# Changing a nanobody against a HypC-family chaperone

The target was a HypC/HybG/HupF family hydrogenase formation chaperone from Desulfovibrionaceae.

Target sequence: MCLAIPVRVTECLPDSKAKVRVGEGETYMEVSTLLLPENVHVGDYLIVHAGFALRVLEPREAEESLKLFRQIAEQDGLSVNF

Starting nanobody, numbered sequentially along the chain: EVQLVESGGGLVQPGGSLRLSCAASGFTFSDSAMSWVRQAPGKGLEWIGRIRDDGDTRYNPSLKSLVTISRDNSKNTLYLQMNSLRAEDTATYYCAKLNYLYVGGYTYPSFLYWGQGTTVTVSS

Predicted complex (target, then binder):
Amino acid sequence: MCLAIPVRVTECLPDSKAKVRVGEGETYMEVSTLLLPENVHVGDYLIVHAGFALRVLEPREAEESLKLFRQIAEQDGLSVNF
Amino acid sequence: EVQLVESGGGLVQPGGSLRLSCAASGFTFSDSAMSWVRQAPGKGLEWIGRIRDDGDTRYNPSLKSLVTISRDNSKNTLYLQMNSLRAEDTATYYCAKLNYLYVGGYTYPSFLYWGQGTTVTVSS
């Protein structure tokens, strides 16, 4: 089982890759979608580990993940943009 | 392979106390931050708190008076002590390894590894 800050697909790229946005700011990264069972679409939320997308999230799962991690960030005083 | 195994759940009366354990393997436990998370039936995930490798703890403010997180690095074990339990504390309790990703000056926490959970039922 895996829970992480969801990243949002902003662009689908050739060769099983996608550009994703991390958080709400200008932080982007490129991830491989090679491990996913189906194509991703712009606007999809993904769980990413070690440069690979592992799972596409349902919107409610993304919301629950963000709620939980914002609570952690608040209590730990983390510098966040989500 | 990373494994987290919770134990110690069961039936407890209101007002009672319970200590949950989480046995960890497959990673360097003493270097890792750890967390407890719970899920009541039909509800979303609720963060309980976390403990760092140095023993520093932080808690969900709504639960802080009811819980204490501790660790024993010599036994690779995480603990959750719960006191003054209420019916609303009925839930599945999960142990999770807390990871941090640092990108662009921001910190992104994650729980990449979870246990299967142990169920606590608070009932007369």

All structures and binding outcomes here were predicted by computation, and none was measured.

## 1. Y108Q and F111Y

Both changes lay in the binder's CDR3 loop. Y108 had touched target I5, V22 and F82 and hydrogen-bonded to N81. F111 had packed against target L3, L68, F69 and I72, sharing a backbone hydrogen bond with L3.

With Y108Q and F111Y, the binder was predicted to hold the target far less firmly. No reliable pose emerged, but both changes added polarity beside hydrophobic residues, which may have made burial costly.

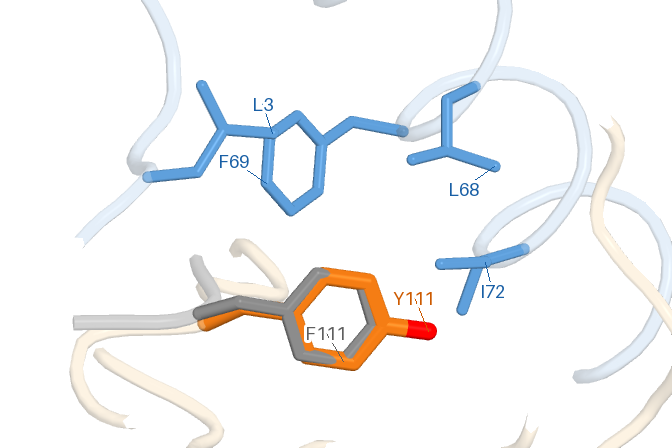
F111Y is shown with the old side chain gray, the new one orange, and target L3, L68, F69 and I72 blue. In every panel, a dashed line is a polar contact in that particular model; the text counts only contacts that most of the models share.

## 2. P109M and F111N

In CDR3, P109 had nestled among target I5, F69, L78 and F82, while F111 also reached F69.

Looking at this pair, the computed binding verdict was strongly unfavorable. The pose was uncertain. Removing proline may have loosened the loop, and asparagine probably suited the oily surface poorly.

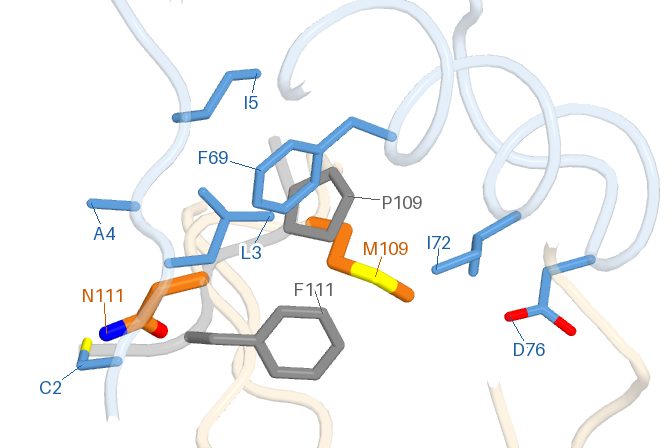
F111N and P109M appear with target L3, I5, F69 and I72.

## 3. R50S, P109T and F111E

R50, in CDR2, had formed a salt bridge with target D76, while binder P109 and F111 both touched target F69.

Following these changes, predicted binding was greatly reduced. There was no dependable pose to inspect, though burying glutamate's charge among hydrophobic side chains was a plausible penalty.

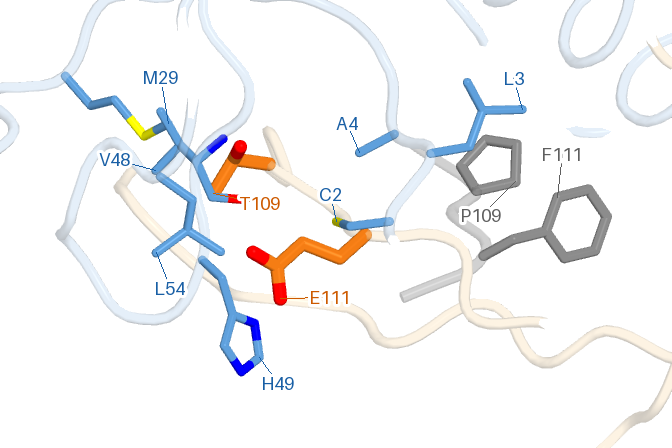
F111E and P109T are overlaid on the earlier pose, with target C2, L3, A4 and H49.

## 4. Y100I, G105T and Y108M

In CDR3, Y100 had hydrogen-bonded to target D76 and touched L78. The G105 backbone had bonded to target S79, and Y108 had lain against target I5, V22, N81 and F82.

This mutant was expected to bind far less avidly than the reference, still the starting design. It could not be placed confidently. Losing two aromatic rings, or glycine's backbone freedom, could have spoiled the fit.

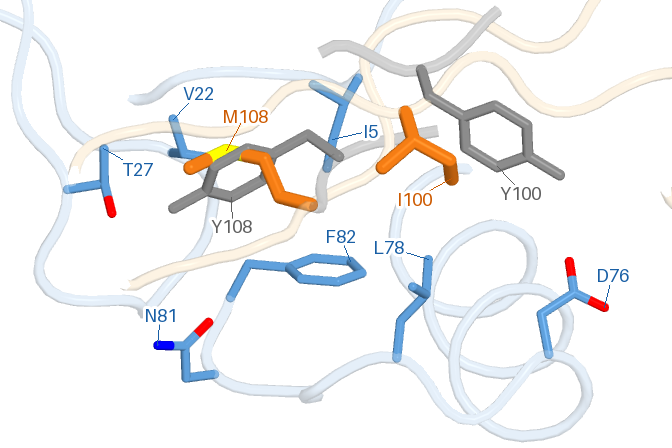
Y108M and Y100I are drawn with target V22, D76, L78 and F82.

## 5. R58G, Y106L and P109S

R58, in CDR2, had hydrogen-bonded to the backbone of target Q75. Binder Y106 had rested along target S79, V80 and N81, and P109 against the patch around target F69.

With these changes, the modelled binder held the target much less firmly. Its position was unresolved. Glycine and serine both allow more backbone motion than the residues they replaced, perhaps raising the cost of ordering the loops.

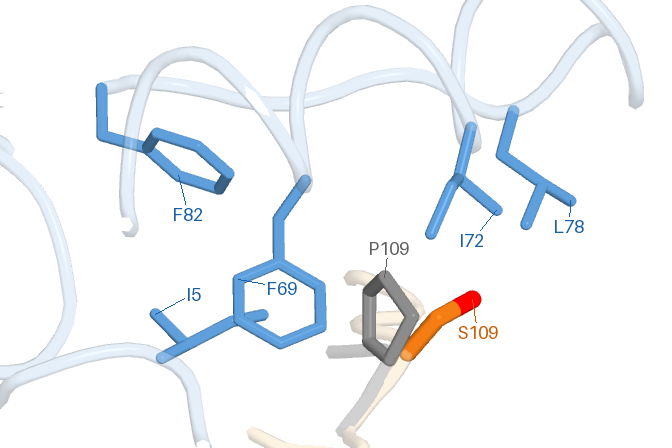
P109S is shown with target I5, F69, L78 and F82.

## 6. Y59T, S110D and F111H

Y59, in CDR2, had only grazed target Q75. In CDR3, S110 had touched target A4, and F111 had spanned target L3 and the helix bearing F69.

For this trio, the predicted binding verdict was heavily unfavorable. No convincing complex formed. An acid and a polar ring side by side probably matched this nonpolar surface badly.

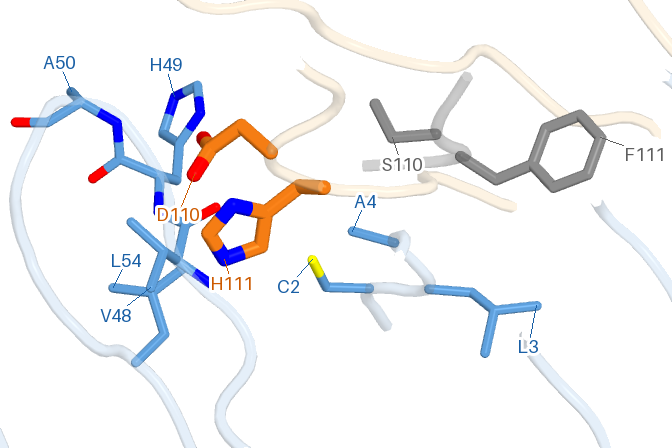
F111H and S110D are superimposed on the earlier pose, with target L3, A4 and H49.

## 7. P109V, S110I and F111D

These consecutive binder residues had together covered target L3, A4 and I5 and the hydrophobic surface around F69.

Following their replacement, computed binding was sharply reduced. The pose remained doubtful. Valine and isoleucine were nonpolar, but aspartate's charge or the missing proline ring may have outweighed any packing they offered.

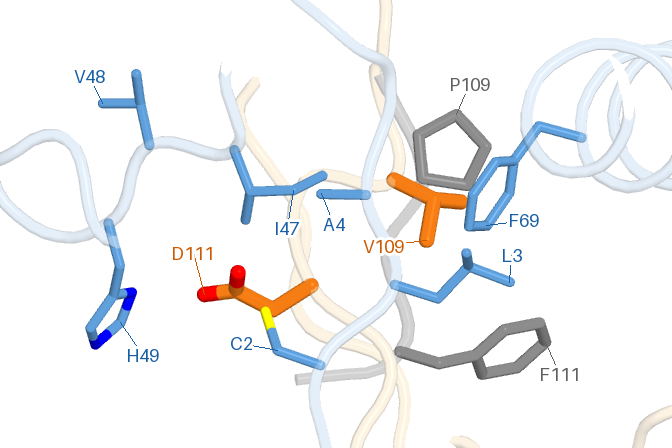
F111D and P109V are laid onto the earlier pose, with target L3, A4 and F69.

## 8. F111L and L112M

Binder F111 had contacted target L3, L68, F69 and I72, while its neighbor L112 had touched target C2 and H49.

This mutant was predicted to bind more avidly than the reference, and it became the new reference. L111 kept the backbone bond to target L3 and the packing on F69, M112 retained target C2 and H49, and binder P109 gained target I72. Nonaromatic hydrophobic chains may have let the loop settle better, though neither change was tested alone.

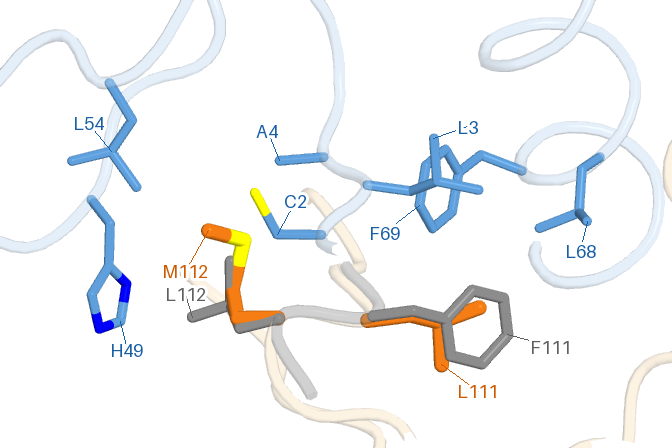
F111L and L112M appear with target C2, L3, H49 and F69.

## 9. Y108T and P109Q

Binder Y108 had touched target I5, V22, N81 and F82, while P109 had met target I5, F69, I72, L78 and F82.

With Y108T and P109Q, the binder was expected to hold the target far less firmly. No pose was trustworthy. Exchanging two rings for polar side chains probably dismantled much of this packing.

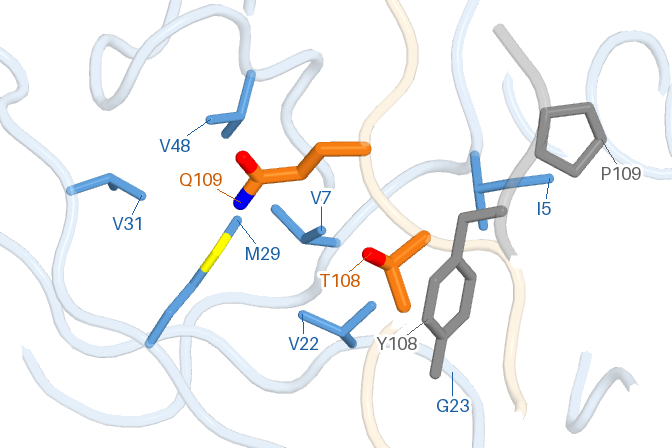
P109Q and Y108T are overlaid on the earlier pose, with target I5, V7 and V22.

## 10. V103Y, L111W and M112V

In CDR3, V103 had touched target T27, L111 had engaged target L3 and F69, and M112 had met target C2 and H49.

Looking at these changes, the modelled binding verdict was strongly unfavorable. The binder found no clear placement. Tryptophan, although hydrophobic, may have been too bulky, but either accompanying change could also have interfered.

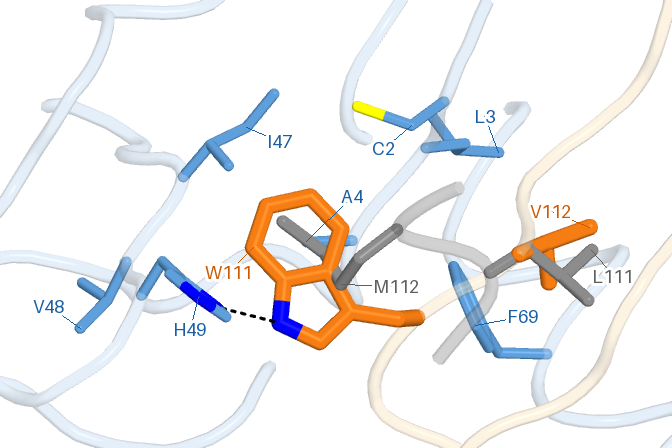
L111W and M112V are drawn with target C2, L3, H49 and F69.

## 11. R52K, Y100W and T107L

R52, in CDR2, had made no lasting target contact. Y100 had bonded to target D76 and touched L78, while T107 had touched target L78 and paired its backbone with S79.

Following these changes, predicted binding was enhanced, and all three were carried forward. K52 stayed out of steady contact, W100 only brushed target D76 and L78, and L107 kept target L78 without the backbone bond. Binder Y108 now hydrogen-bonded to target T27 and the N81 backbone, giving up its former N81 contacts. Leucine may have suited target L78 better, but the contacts did not clearly explain the gain.

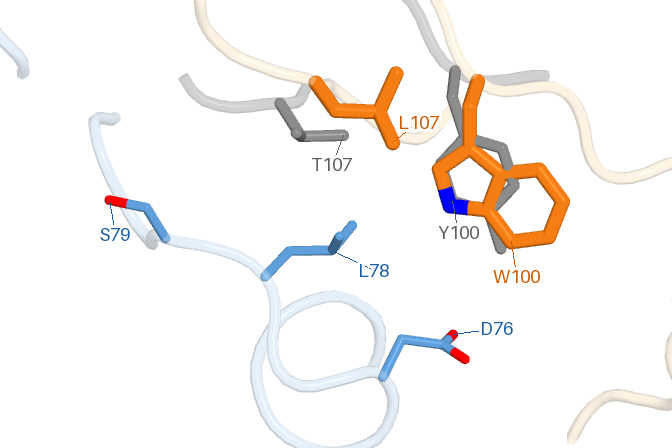
T107L and Y100W are shown with target D76, L78 and S79.

## 12. G104K, S110A and L111R

In CDR3, G104 had skimmed target T27, S110 had touched target A4, and L111 had engaged target L3 and F69.

This mutant was expected to bind much less avidly than the reference. Its pose was unreliable, but arginine's charge at a hydrophobic site was a likely liability.

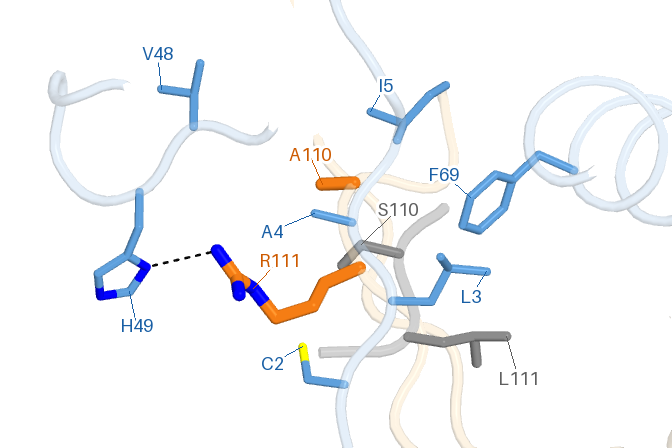
L111R and S110A appear with target L3, A4 and F69.

## 13. D31S, W100Y and M112L

D31, in CDR1, had lacked a steady partner. The other changes restored starting residues where W100 had brushed target D76 and L78 and M112 had touched target C2 and H49.

With these changes, the binder was predicted to hold the target about as firmly, so the reference stayed. Y100 regained its hydrogen bond to target D76, and L112 kept methionine's partners. Both positions seemed to accept either residue, unless opposing effects cancelled.

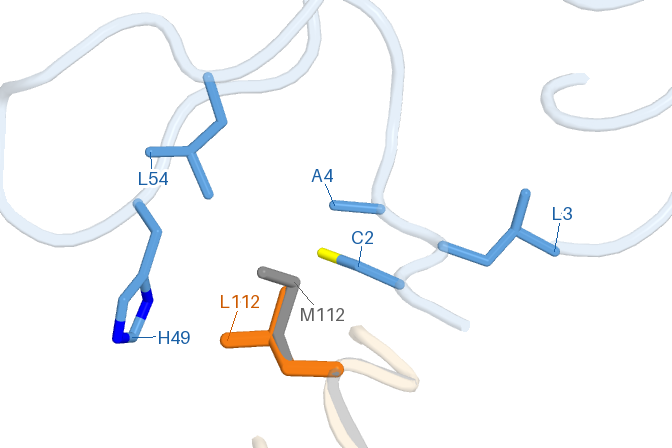
M112L is drawn with target C2, H49 and L54.

## 14. R50K, L107V and S110A

Binder R50 had paired with target D76, L107 had packed against target L78, and S110 had touched target A4.

For this set, the computed binding verdict was strongly unfavorable. K50 preserved the salt bridge and A110 still met target A4, but V107 scarcely reached target L78 and binder Y106 lost target S79. The shorter valine may have loosened this stretch, although such modest contact differences did not fully explain so large a drop.

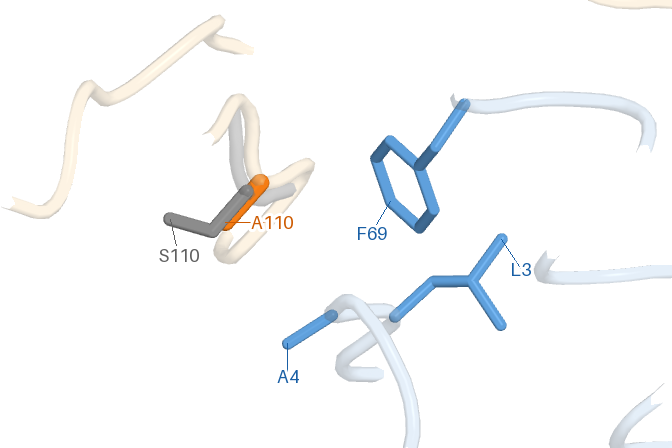
S110A is shown with target L3, A4 and F69.

## 15. R50N, Y59F and L111M

Binder R50 had formed the salt bridge to target D76, Y59 had grazed target Q75, and L111 had engaged target L3 and F69.

Following these changes, modelled binding was enhanced, and this mutant became the reference. N50 only brushed target I72, but binder R58 took over the D76 salt bridge, and W100 packed against target I72 and L78. Binder L98 and P109 lost target I72, while F59 and M111 kept their predecessors' contacts. A smaller residue at 50 may have let its neighbors rearrange, though methionine's flexibility could also have helped.

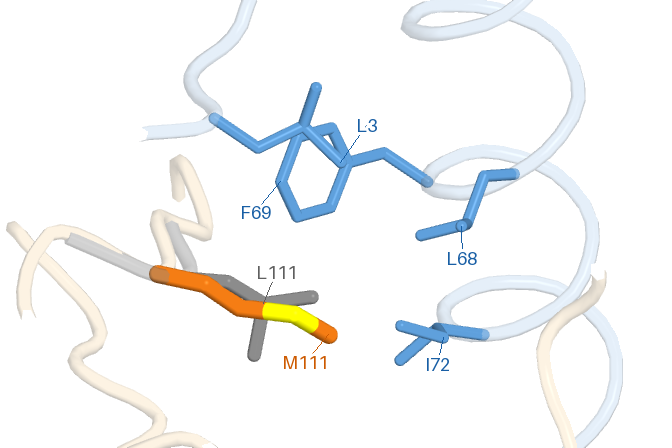
L111M appears with target L3, L68, F69 and I72.

## 16. L107P, Y108F and P109S

Binder L107 had touched target L78. Y108 had packed against target V22 and F82 and hydrogen-bonded to T27 and the N81 backbone. P109 had met target I5, F69 and F82.

This mutant was predicted to bind far less avidly than the reference. No credible pose resulted. Relocating proline probably reshaped the loop, and phenylalanine lacked tyrosine's hydrogen-bonding hydroxyl.

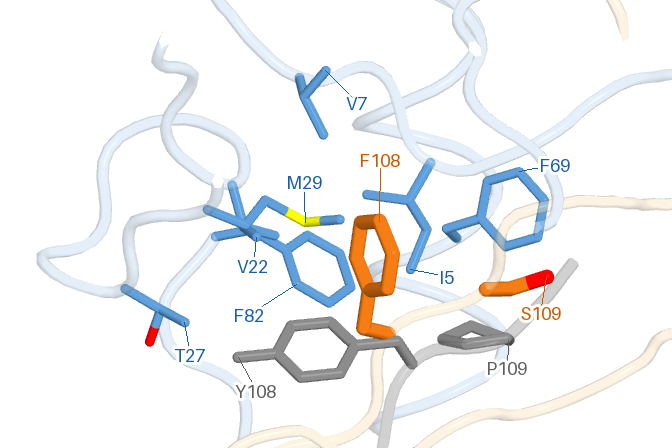
Y108F and P109S are drawn with target I5, V22, T27 and F82.

## 17. W100Y, Y106E and M111N

Binder W100 had packed against target I72 and L78, and Y106 against target N81. M111 had touched target F69 and paired its backbone with L3.

With these changes, the modelled binder held the target much less firmly. The pose shifted: N111 touched target C2 in place of L3 and F69, and E106 merely grazed target T27. Y100 bonded to target D76 again. Since that tyrosine had been tolerated earlier, the polar replacements at 106 and 111 were the likelier causes.

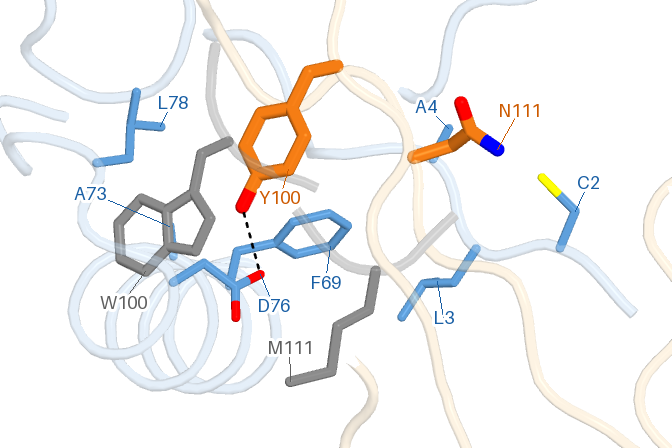
M111N and W100Y are shown with target C2, L3, F69 and D76, the old binder laid onto the new pose.

## What the target wanted from a binder

The best design was mutant 15, predicted to bind far better than the start. It carried R50N, R52K, Y59F, Y100W, T107L, F111M and L112M.

Final sequence: EVQLVESGGGLVQPGGSLRLSCAASGFTFSDSAMSWVRQAPGKGLEWIGNIKDDGDTRFNPSLKSLVTISRDNSKNTLYLQMNSLRAEDTATYYCAKLNWLYVGGYLYPSMMYWGQGTTVTVSS

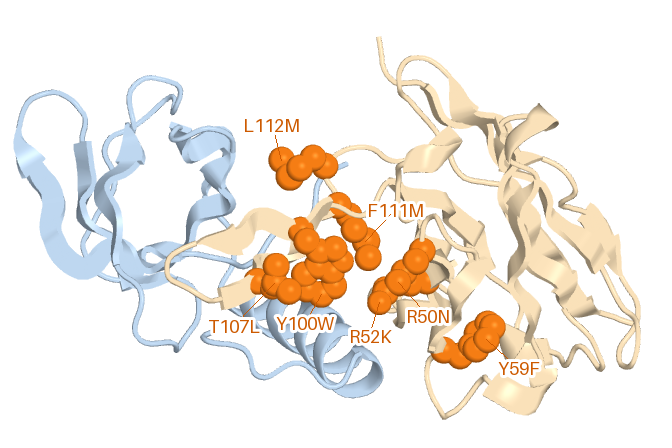
The final complex shows the target in pale blue, the binder in pale orange, and side chains differing from the start as orange spheres.

The predictions favored a largely hydrophobic CDR3. At binder position 111, they preferred leucine or methionine against target F69, with the backbone bonded to L3. Either residue seemed suitable at 112, as did tyrosine or tryptophan at 100, and leucine at 107 reached target L78. Binder Y108, P109 and S110 remained in every improved design, covering target A4, I5, V22, F69 and F82.

Outside that loop, framework W47 lay along the target helix from L68 to Q75, while binder L45 and W114 covered target M1 and L3. Every reference gave target D76 an arginine partner, from binder position 50 or 58.

The predictions disfavored mutants with polar, charged or oversized side chains at 111, and all those replacing Y108, P109 or S110. Because changes always came in groups, these preferences remained inferences from recurring patterns.